# Side-chain replacements in a nanobody against PTS glucose transporter subunit IIA

The target is PTS glucose transporter subunit IIA from Enterococcus.

Target sequence: MIVLDGIFLYLKEGIKVFFYKKNKINLYNPVDGNVKFIDESTDPVFAQKLLGDGFIVEPQKGSIYSPVNGRVTTIFPTKHAIGLTTSNGDELLLHMGINTVEMKGDGFEIFTKENELVTQDTLLAEIDINKIKERGYSSEIIVVITKNEKDFVVLNNIGILPHSKEIGSLSNGM

Starting nanobody, numbered sequentially rather than by an antibody scheme: EVQLVESGGGLVQAGGSLRLSCVASGIDVELYFIAWYRQPPGNERDWVATIIGPFTFYADSVKGRFTVSRDNAKNTLYLQMNSLEPEDTATYYCWDHDHKIWGQGTLVTVSS

Predicted structure:
Amino acid sequence: MIVLDGIFLYLKEGIKVFFYKKNKINLYNPVDGNVKFIDESTDPVFAQKLLGDGFIVEPQKGSIYSPVNGRVTTIFPTKHAIGLTTSNGDELLLHMGINTVEMKGDGFEIFTKENELVTQDTLLAEIDINKIKERGYSSEIIVVITKNEKDFVVLNNIGILPHSKEIGSLSNGM
Amino acid sequence: EVQLVESGGGLVQAGGSLRLSCVASGIDVELYFIAWYRQPPGNERDWVATIIGPFTFYADSVKGRFTVSRDNAKNTLYLQMNSLEPEDTATYYCWDHDHKIWGQGTLVTVSS
Repeated sequence: MIVLDGIFLYLKEGIKVFFYKKNKINLYNPVDGNVKFIDESTDPVFAQKLLGDGFIVEPQKGSIYSPVNGRVTTIFPTKHAIGLTTSNGDELLLHMGINTVEMKGDGFEIFTKENELVTQDTLLAEIDINKIKERGYSSEIIVVITKNEKDFVVLNNIGILPHSKEIGSLSNGM
Repeated sequence: EVQLVESGGGLVQAGGSLRLSCVASGIDVELYFIAWYRQPPGNERDWVATIIGPFTFYADSVKGRFTVSRDNAKNTLYLQMNSLEPEDTATYYCWDHDHKIWGQGTLVTVSS
């Protein structure tokens, strides 16, 4: 089975131009909390988009859901981060807290596994927000598009929102 | 105590290659957010590349020419630099983002 990431193979051959509608990739709020723009992150590396465009959520609850319909690709051994892909092959990093690798998995419980298909309603993890804060770390949830290409995030809804609510989409910029 | 020690710098002709090493102690490079930066003469430090878990990221100026990798058994991060240009002349630093620790740097000079 050939998986075509693009209709542009036909465009390079130059015979006839056919436009295919790309799948719209919706972004969903992963956690009950305050959805903000990525440049509001307290970590300059994320805020300056060195790892890609994205968004953050200041969580009010600890149940973390998938921000996309897609597939789990990576679960970090320390449980503080999860890698995901979309149907268009976009790659995302879900990073739970800042410097939370130092917790060595304490305060994190994973409910998914590598290669699992997920939707906006799929519970990925439970985090202990109080323990994260007591240990001196930010509980900020960070979602970034790790494919360092032309993709960027469009947010249509920000502020305090329930988990699994559609908050925006991925856009392929020129 | 976290320490990062860079090595592998030197003088190279334009178009050449070098591989830099960053040996870490006090942390596990597989788990921690480690990056390469460089400081050209008379300029500020610029981000070059980052590796986090299986993910790698590159500044636009080095994409396709530089590759970051690691050897977990040696607790070492590598920067393979190919097709070097005079503009790549800089002191190259390893950075541990989680602990805010710099290495001492290794000088790369690319002659035309």

Every structure and every effect on binding described here comes from computation, not experiment.

## Trial 1

Is it correct to say that Y32W outperforms the starting design in binding the target?

Prediction: No, the two are on par. In the binder's CDR1 loop, Tyr32 rests against target Val101 and Glu102 and hydrogen-bonds to Glu102 and Lys104. Tryptophan keeps the packing without those bonds, while binder Phe33 gains a contact with target Phe46, which may compensate. The starting design remains the running best.

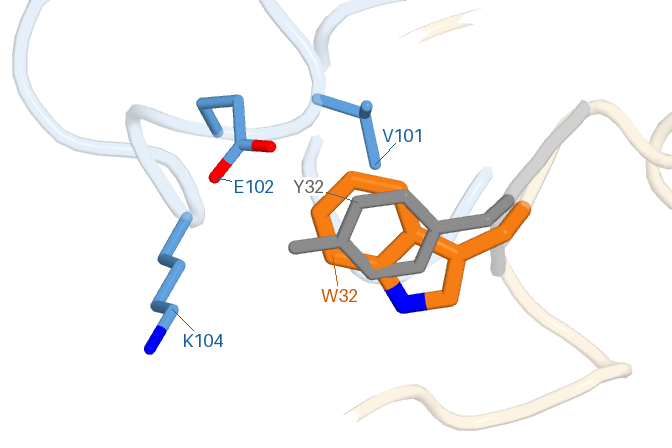
Y32W beside target Val101, Glu102 and Lys104, with the old side chain gray, the new one orange and target residues blue. Here and below, any dashes link polar atoms that lie close in one sampled model; some don't hold up in repeat predictions, and the text doesn't count them.

## Trial 2

Does F55N strengthen, weaken or preserve binding?

Prediction: It weakens binding greatly. Phe55, in CDR2, lies against target Phe76, Gly83, Leu93 and Thr146. With asparagine, the binder cannot be placed reliably on the target. A small polar amide is probably a poor substitute for a ring on this largely nonpolar patch.

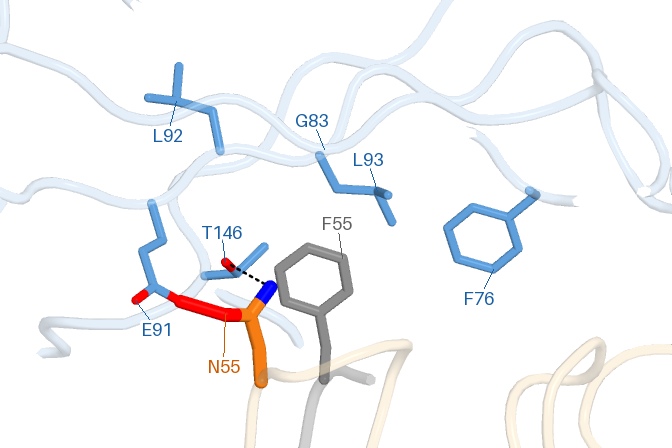
F55N with target Phe76, Gly83, Glu91, Leu92, Leu93 and Thr146.

## Trial 3

How would Y32R+F57Y change the binder's engagement with the target?

Prediction: It weakens engagement sharply. Arginine removes the ring that meets target Val101 and Glu102, and tyrosine adds a hydroxyl to the CDR2 ring lying on target Leu51 and Thr146. The modelled complex is too uncertain to show new contacts, and either replacement could be responsible.

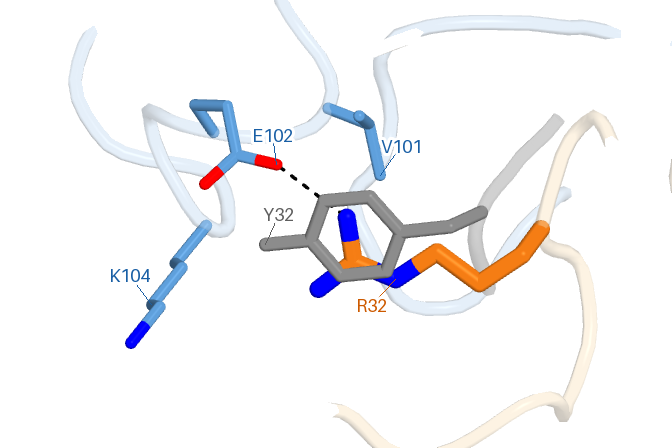
Y32R with target Val101, Glu102 and Lys104.

## Trial 4

Does F55Y damage binding to the target?

Prediction: It doesn't; binding is stable. Tyrosine holds on to target Phe76 and Leu93, though the contacts with Gly83 and Thr146 lapse. Set beside the asparagine result, this suggests that what matters is a ring against those two hydrophobic residues. The running best keeps Phe55.

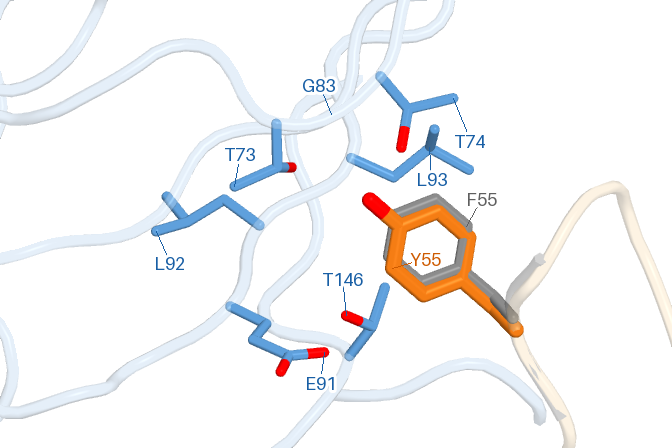
F55Y with target Thr73, Thr74, Gly83, Glu91, Leu92, Leu93 and Thr146.

## Trial 5

Does Y32E+F55I outperform the running best?

Prediction: No, it falls far short, and no dependable binding arrangement emerges. Glutamate would bring a negative charge near target Glu102, while isoleucine offers no flat face to target Phe76 and Leu93. Both are plausible costs, but the pair leaves them unseparated.

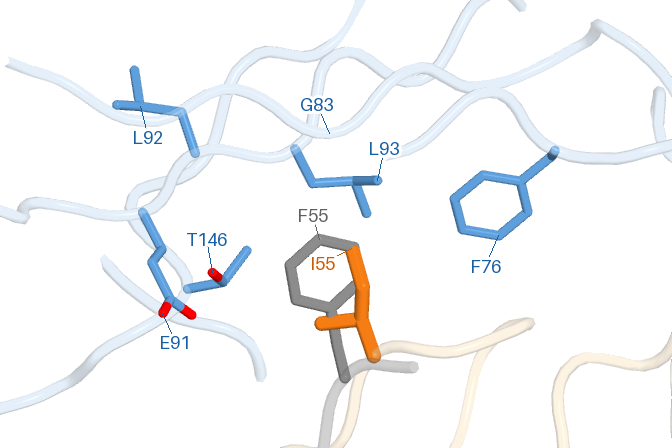
F55I with target Phe76, Gly83, Glu91, Leu92, Leu93 and Thr146.

## Trial 6

Is F33L expected to strengthen, weaken or preserve binding?

Prediction: It strengthens binding. Phe33 in CDR1 presses against target Val45 and Leu51, whereas the smaller leucine only grazes them. The contacts do not explain the gain, although less bulk might let neighboring residues settle more comfortably. F33L is carried forward.

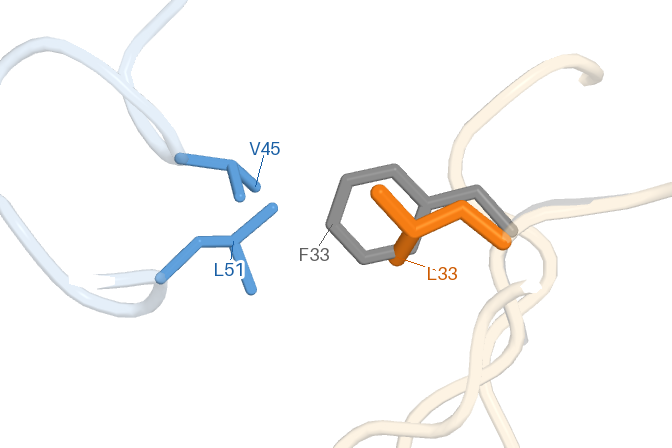
F33L with target Val45 and Leu51.

## Trial 7

What would I52Y+G53V do to engagement with the target?

Prediction: It leaves engagement about the same. In CDR2, Ile52 contacts only target Phe76; tyrosine also reaches Leu93 and His95 and hydrogen-bonds to His80 and His95. Binder residue 53 just brushes Phe76 as either glycine or valine.

Elsewhere, binder Trp95 meets target Val45 and binder Asp98 bonds to target Asn99, but binder His99 loses its hydrogen bond to target Glu102. The added contacts bring no net advantage, and neither replacement is kept.

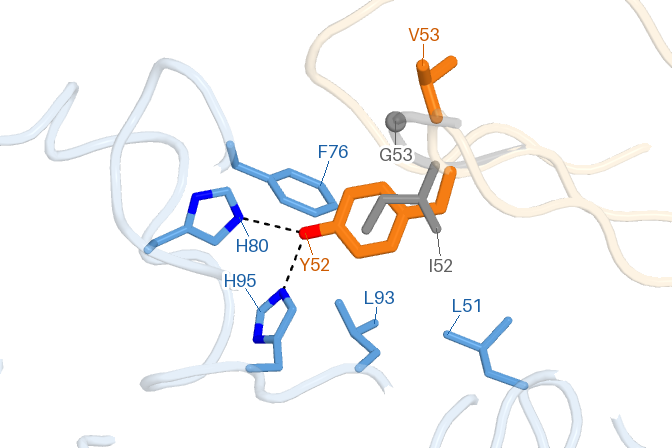
I52Y+G53V with target Leu51, Phe76, His80, Leu93 and His95.

## Trial 8

Does H97M harm binding?

Prediction: It does; binding suffers severely. His97, in CDR3, hydrogen-bonds to target Asp43 and sits against both Asp43 and Val45. With methionine, the binder's position becomes uncertain, possibly because this side chain has no hydrogen-bond donor to offer the carboxylate.

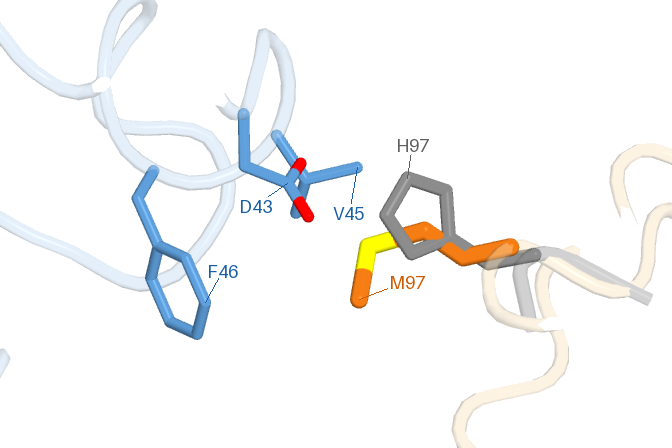
H97M with target Asp43, Val45 and Phe46.

## Trial 9

Is it fair to say that L31F+H99R binds better than the running best?

Prediction: No, it underperforms. At CDR1 position 31, phenylalanine covers target Pro77 and Thr78 just as leucine does. In CDR3, arginine turns the His99 hydrogen bond with target Glu102 into a salt bridge. That looks favorable, so the contacts alone do not account for the decline.

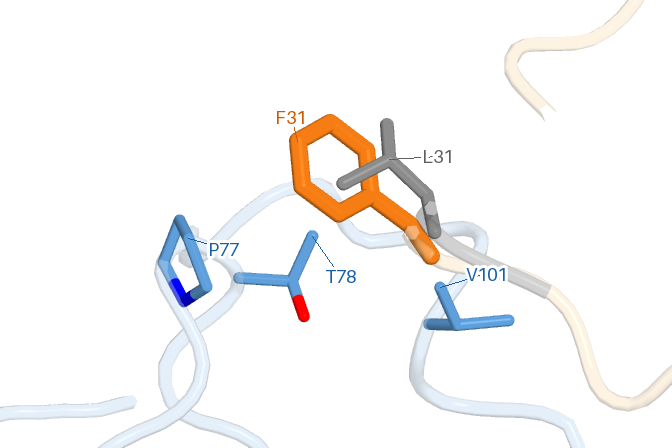
L31F with target Pro77, Thr78 and Val101.

## Trial 10

Does L31F alone strengthen, weaken or preserve binding?

Prediction: It preserves binding. Either hydrophobic side chain rests on target Pro77 and Thr78, and the running best retains Leu31. This points to H99R as the likely liability in trial 9, perhaps because confining and desolvating a long, charged side chain costs more than the salt bridge returns.

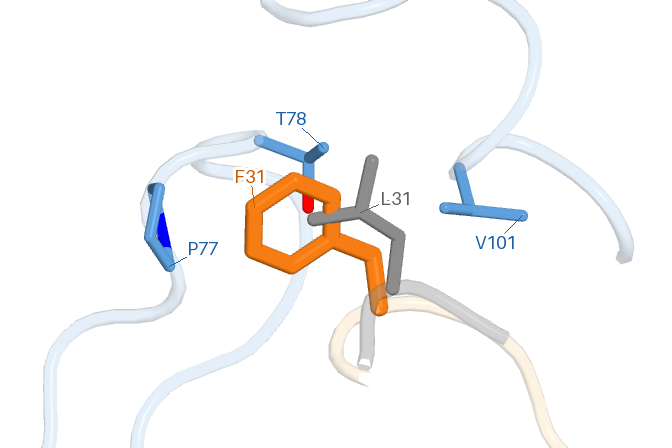
L31F near target Pro77, Thr78 and Val101.

## Trial 11

How would D98E alter engagement with the target?

Prediction: Engagement is essentially unchanged. Asp98 in CDR3 leans on target Val101, and glutamate, with the same charge and one more methylene, also reaches target Asn99. The extra reach appears to add little, so Asp98 stays.

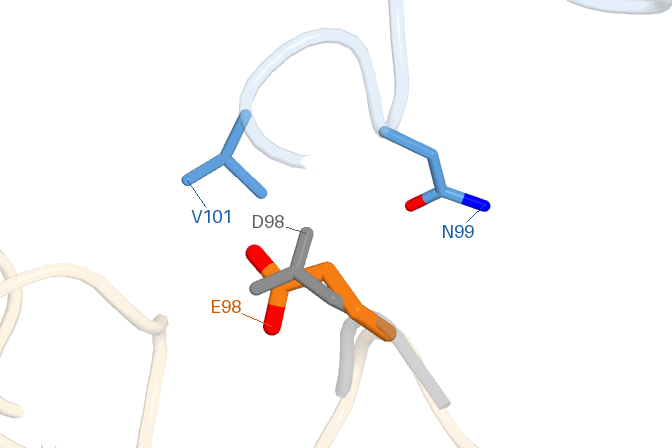
D98E with target Asn99 and Val101.

## Trial 12

Would H97F damage binding?

Prediction: Yes, binding suffers heavily. Phenylalanine supplies a ring where histidine meets target Asp43 and Val45, yet it yields no trustworthy model of the complex. Like methionine, it cannot hydrogen-bond to Asp43 through its side chain, which suggests that hydrophobic bulk is not enough here.

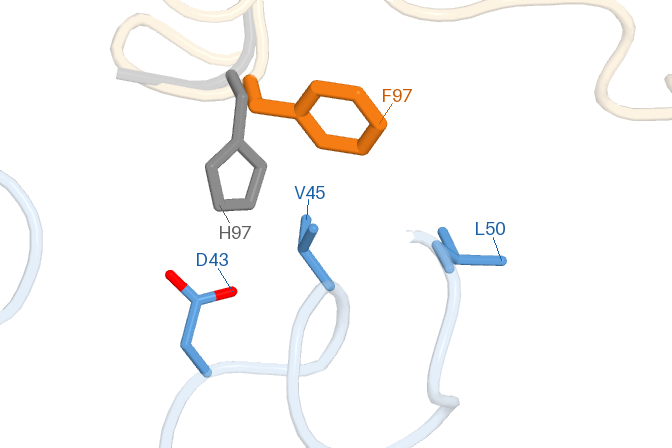
H97F with target Asp43, Val45 and Leu50.

## Trial 13

Does G53I+F57L surpass the running best in binding the target?

Prediction: No, it underperforms by a wide margin, and its placement is unresolved. Isoleucine adds a branched side chain where Gly53 skims target Phe76, and leucine removes the ring facing target Leu51 and Thr146. Strain in CDR2, lost packing or both could be the cause.

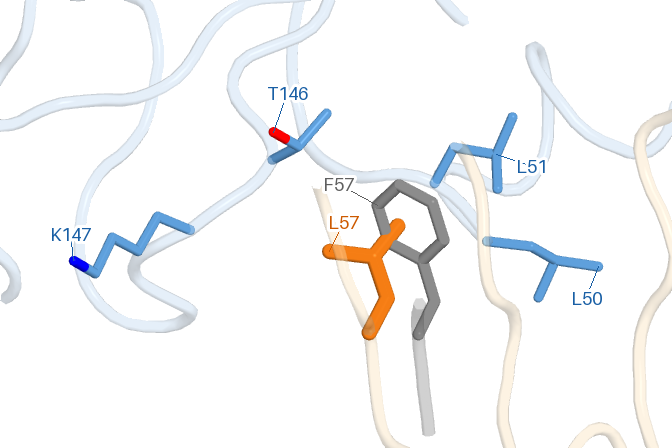
F57L with target Leu50, Leu51, Thr146 and Lys147.

## Trial 14

What is the best estimate for G53R: stronger, weaker or similar binding?

Prediction: Much weaker. Arginine lies against target Phe76 and Pro77, where glycine makes hardly any contact. However, binder Phe55 loses target Phe76 and meets Glu91 instead. The long side chain seems to gain its own contacts at the expense of a more valuable aromatic pairing.

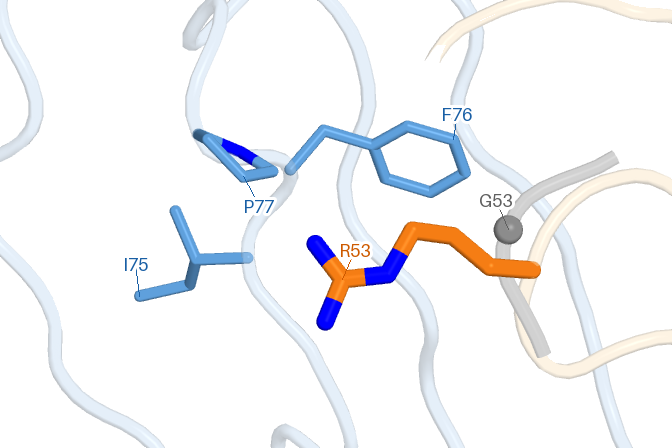
G53R with target Ile75, Phe76 and Pro77.

## Trial 15

How would T50I+F57W affect the binder's engagement?

Prediction: It strengthens engagement. In CDR2, binder Thr50 touches target Leu51, while isoleucine spans target Leu50 and Leu51. Trp57 retains the phenylalanine's contacts with target Leu51 and Thr146 and adds a hydrogen bond to the Leu51 backbone, presumably through its indole NH.

Better cover of the two leucines and the new bond may both help, but neither replacement is tested alone. Both join F33L in the running best.

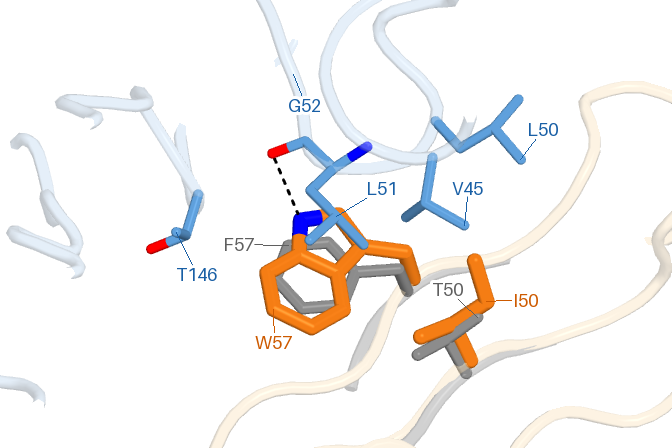
T50I+F57W with target Val45, Leu50, Leu51, Gly52 and Thr146.

## Trial 16

Does Y32L+H99N impair binding?

Prediction: It does, and by a large amount. Leucine keeps target Val101 but gives up the tyrosine's packing against Glu102 and its hydrogen bonds to Glu102 and Lys104. Binder His99 has only marginal contact with Glu102 in the running best, as does asparagine. The visible losses are thus at position 32, though H99N may contribute.

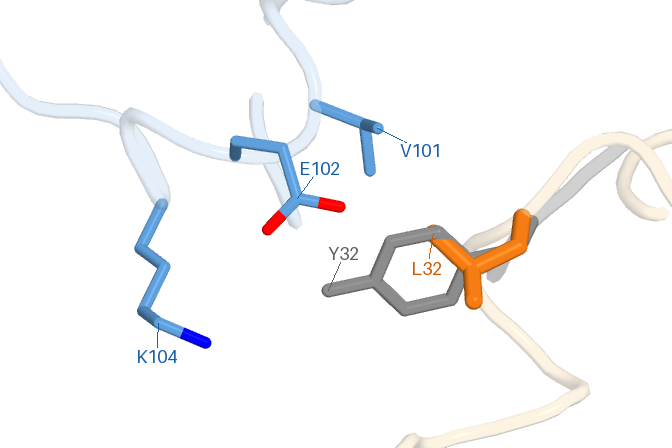
Y32L with target Val101, Glu102 and Lys104.

## Trial 17

Is it correct that P54H+W57L outperforms the running best?

Prediction: No, it does far worse. Pro54 in CDR2 contacts target Thr74 and Phe76, and histidine keeps only Thr74. Leu57 still meets target Leu51 and Thr146 but lacks the bond to the backbone. New contacts from binder Ile52 to target Leu51 and from binder Trp95 to target Val45 apparently cannot compensate. Either replacement, or both, may drive the loss.

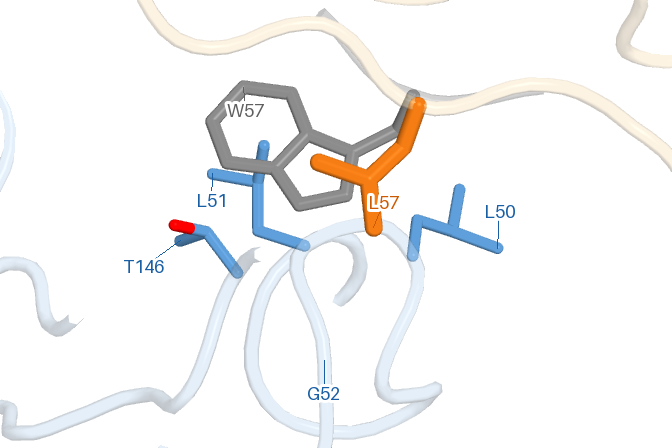
W57L with target Leu50, Leu51, Gly52 and Thr146.

## Trial 18

Would I52F strengthen, weaken or preserve binding?

Prediction: It strengthens binding. Where isoleucine reaches only target Phe76, phenylalanine also contacts His80, Ala81, Leu93 and His95, probably filling that hollow more completely. Binder Trp95 gains a contact with target Val45, and binder Asp98 a hydrogen bond to target Asn99. I52F is carried forward.

Tyrosine brings no such gain in trial 7. Burying its hydroxyl may be costly, but that variant also carries G53V and lacks T50I+F57W, so the comparison is indirect.

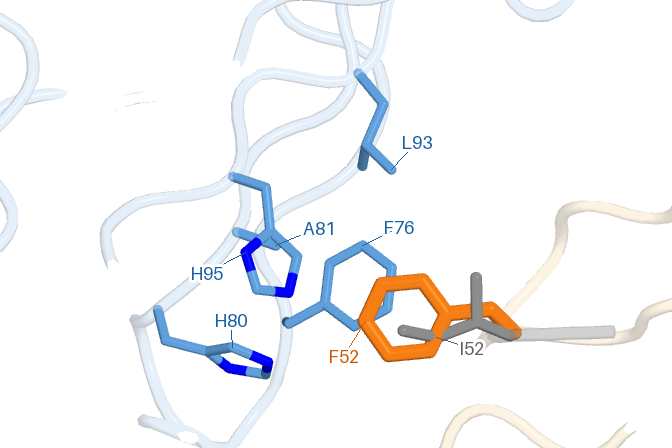
I52F with target Phe76, His80, Ala81, Leu93 and His95.

## The overall best design

The best design carries F33L+T50I+I52F+F57W. It is predicted to bind far better than the starting nanobody, and its interface is modelled with confidence.

Final sequence: EVQLVESGGGLVQAGGSLRLSCVASGIDVELYLIAWYRQPPGNERDWVAIIFGPFTWYADSVKGRFTVSRDNAKNTLYLQMNSLEPEDTATYYCWDHDHKIWGQGTLVTVSS

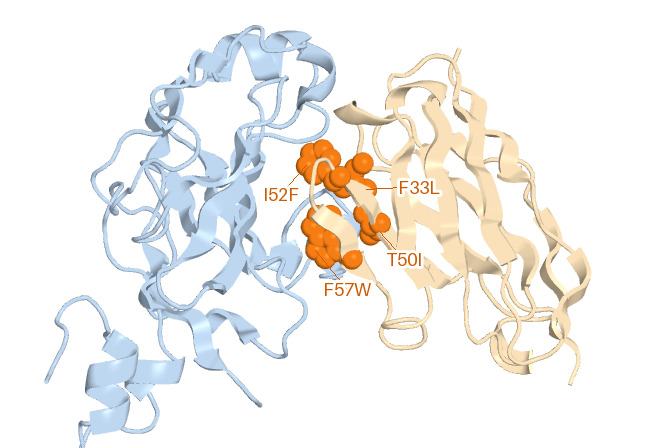
The whole final complex, with the target pale blue, the binder pale orange and side chains that differ from the start as orange spheres.

## What does this target want from a binder?

The predictions favor aromatic CDR2 side chains on the patch around target Phe76 and Leu93: phenylalanine at binder position 52 and phenylalanine or tyrosine at 55, with Gly53 and Pro54 retained between them. Over target Leu50 and Leu51 they favor hydrophobic cover, supplied by framework Trp47 and the binder pair Ile50 and Trp57. Nearby, leucine is preferred to phenylalanine at binder position 33.

The favored design also keeps polar partners. Binder His97 bonds to target Asp43, and binder Tyr32 to target Glu102 and Lys104, although tryptophan does about as well at 32 without those bonds. Binder positions 31 and 98 tolerate the conservative replacements tried.

The predictions argue against asparagine at binder position 55, nonpolar replacements at 97, and arginine at 53 and probably at 99. Removing the ring at 32 or 57 also looks risky, though that evidence comes only from paired replacements. An extra contact or salt bridge does not by itself improve predicted binding, especially when it displaces existing packing.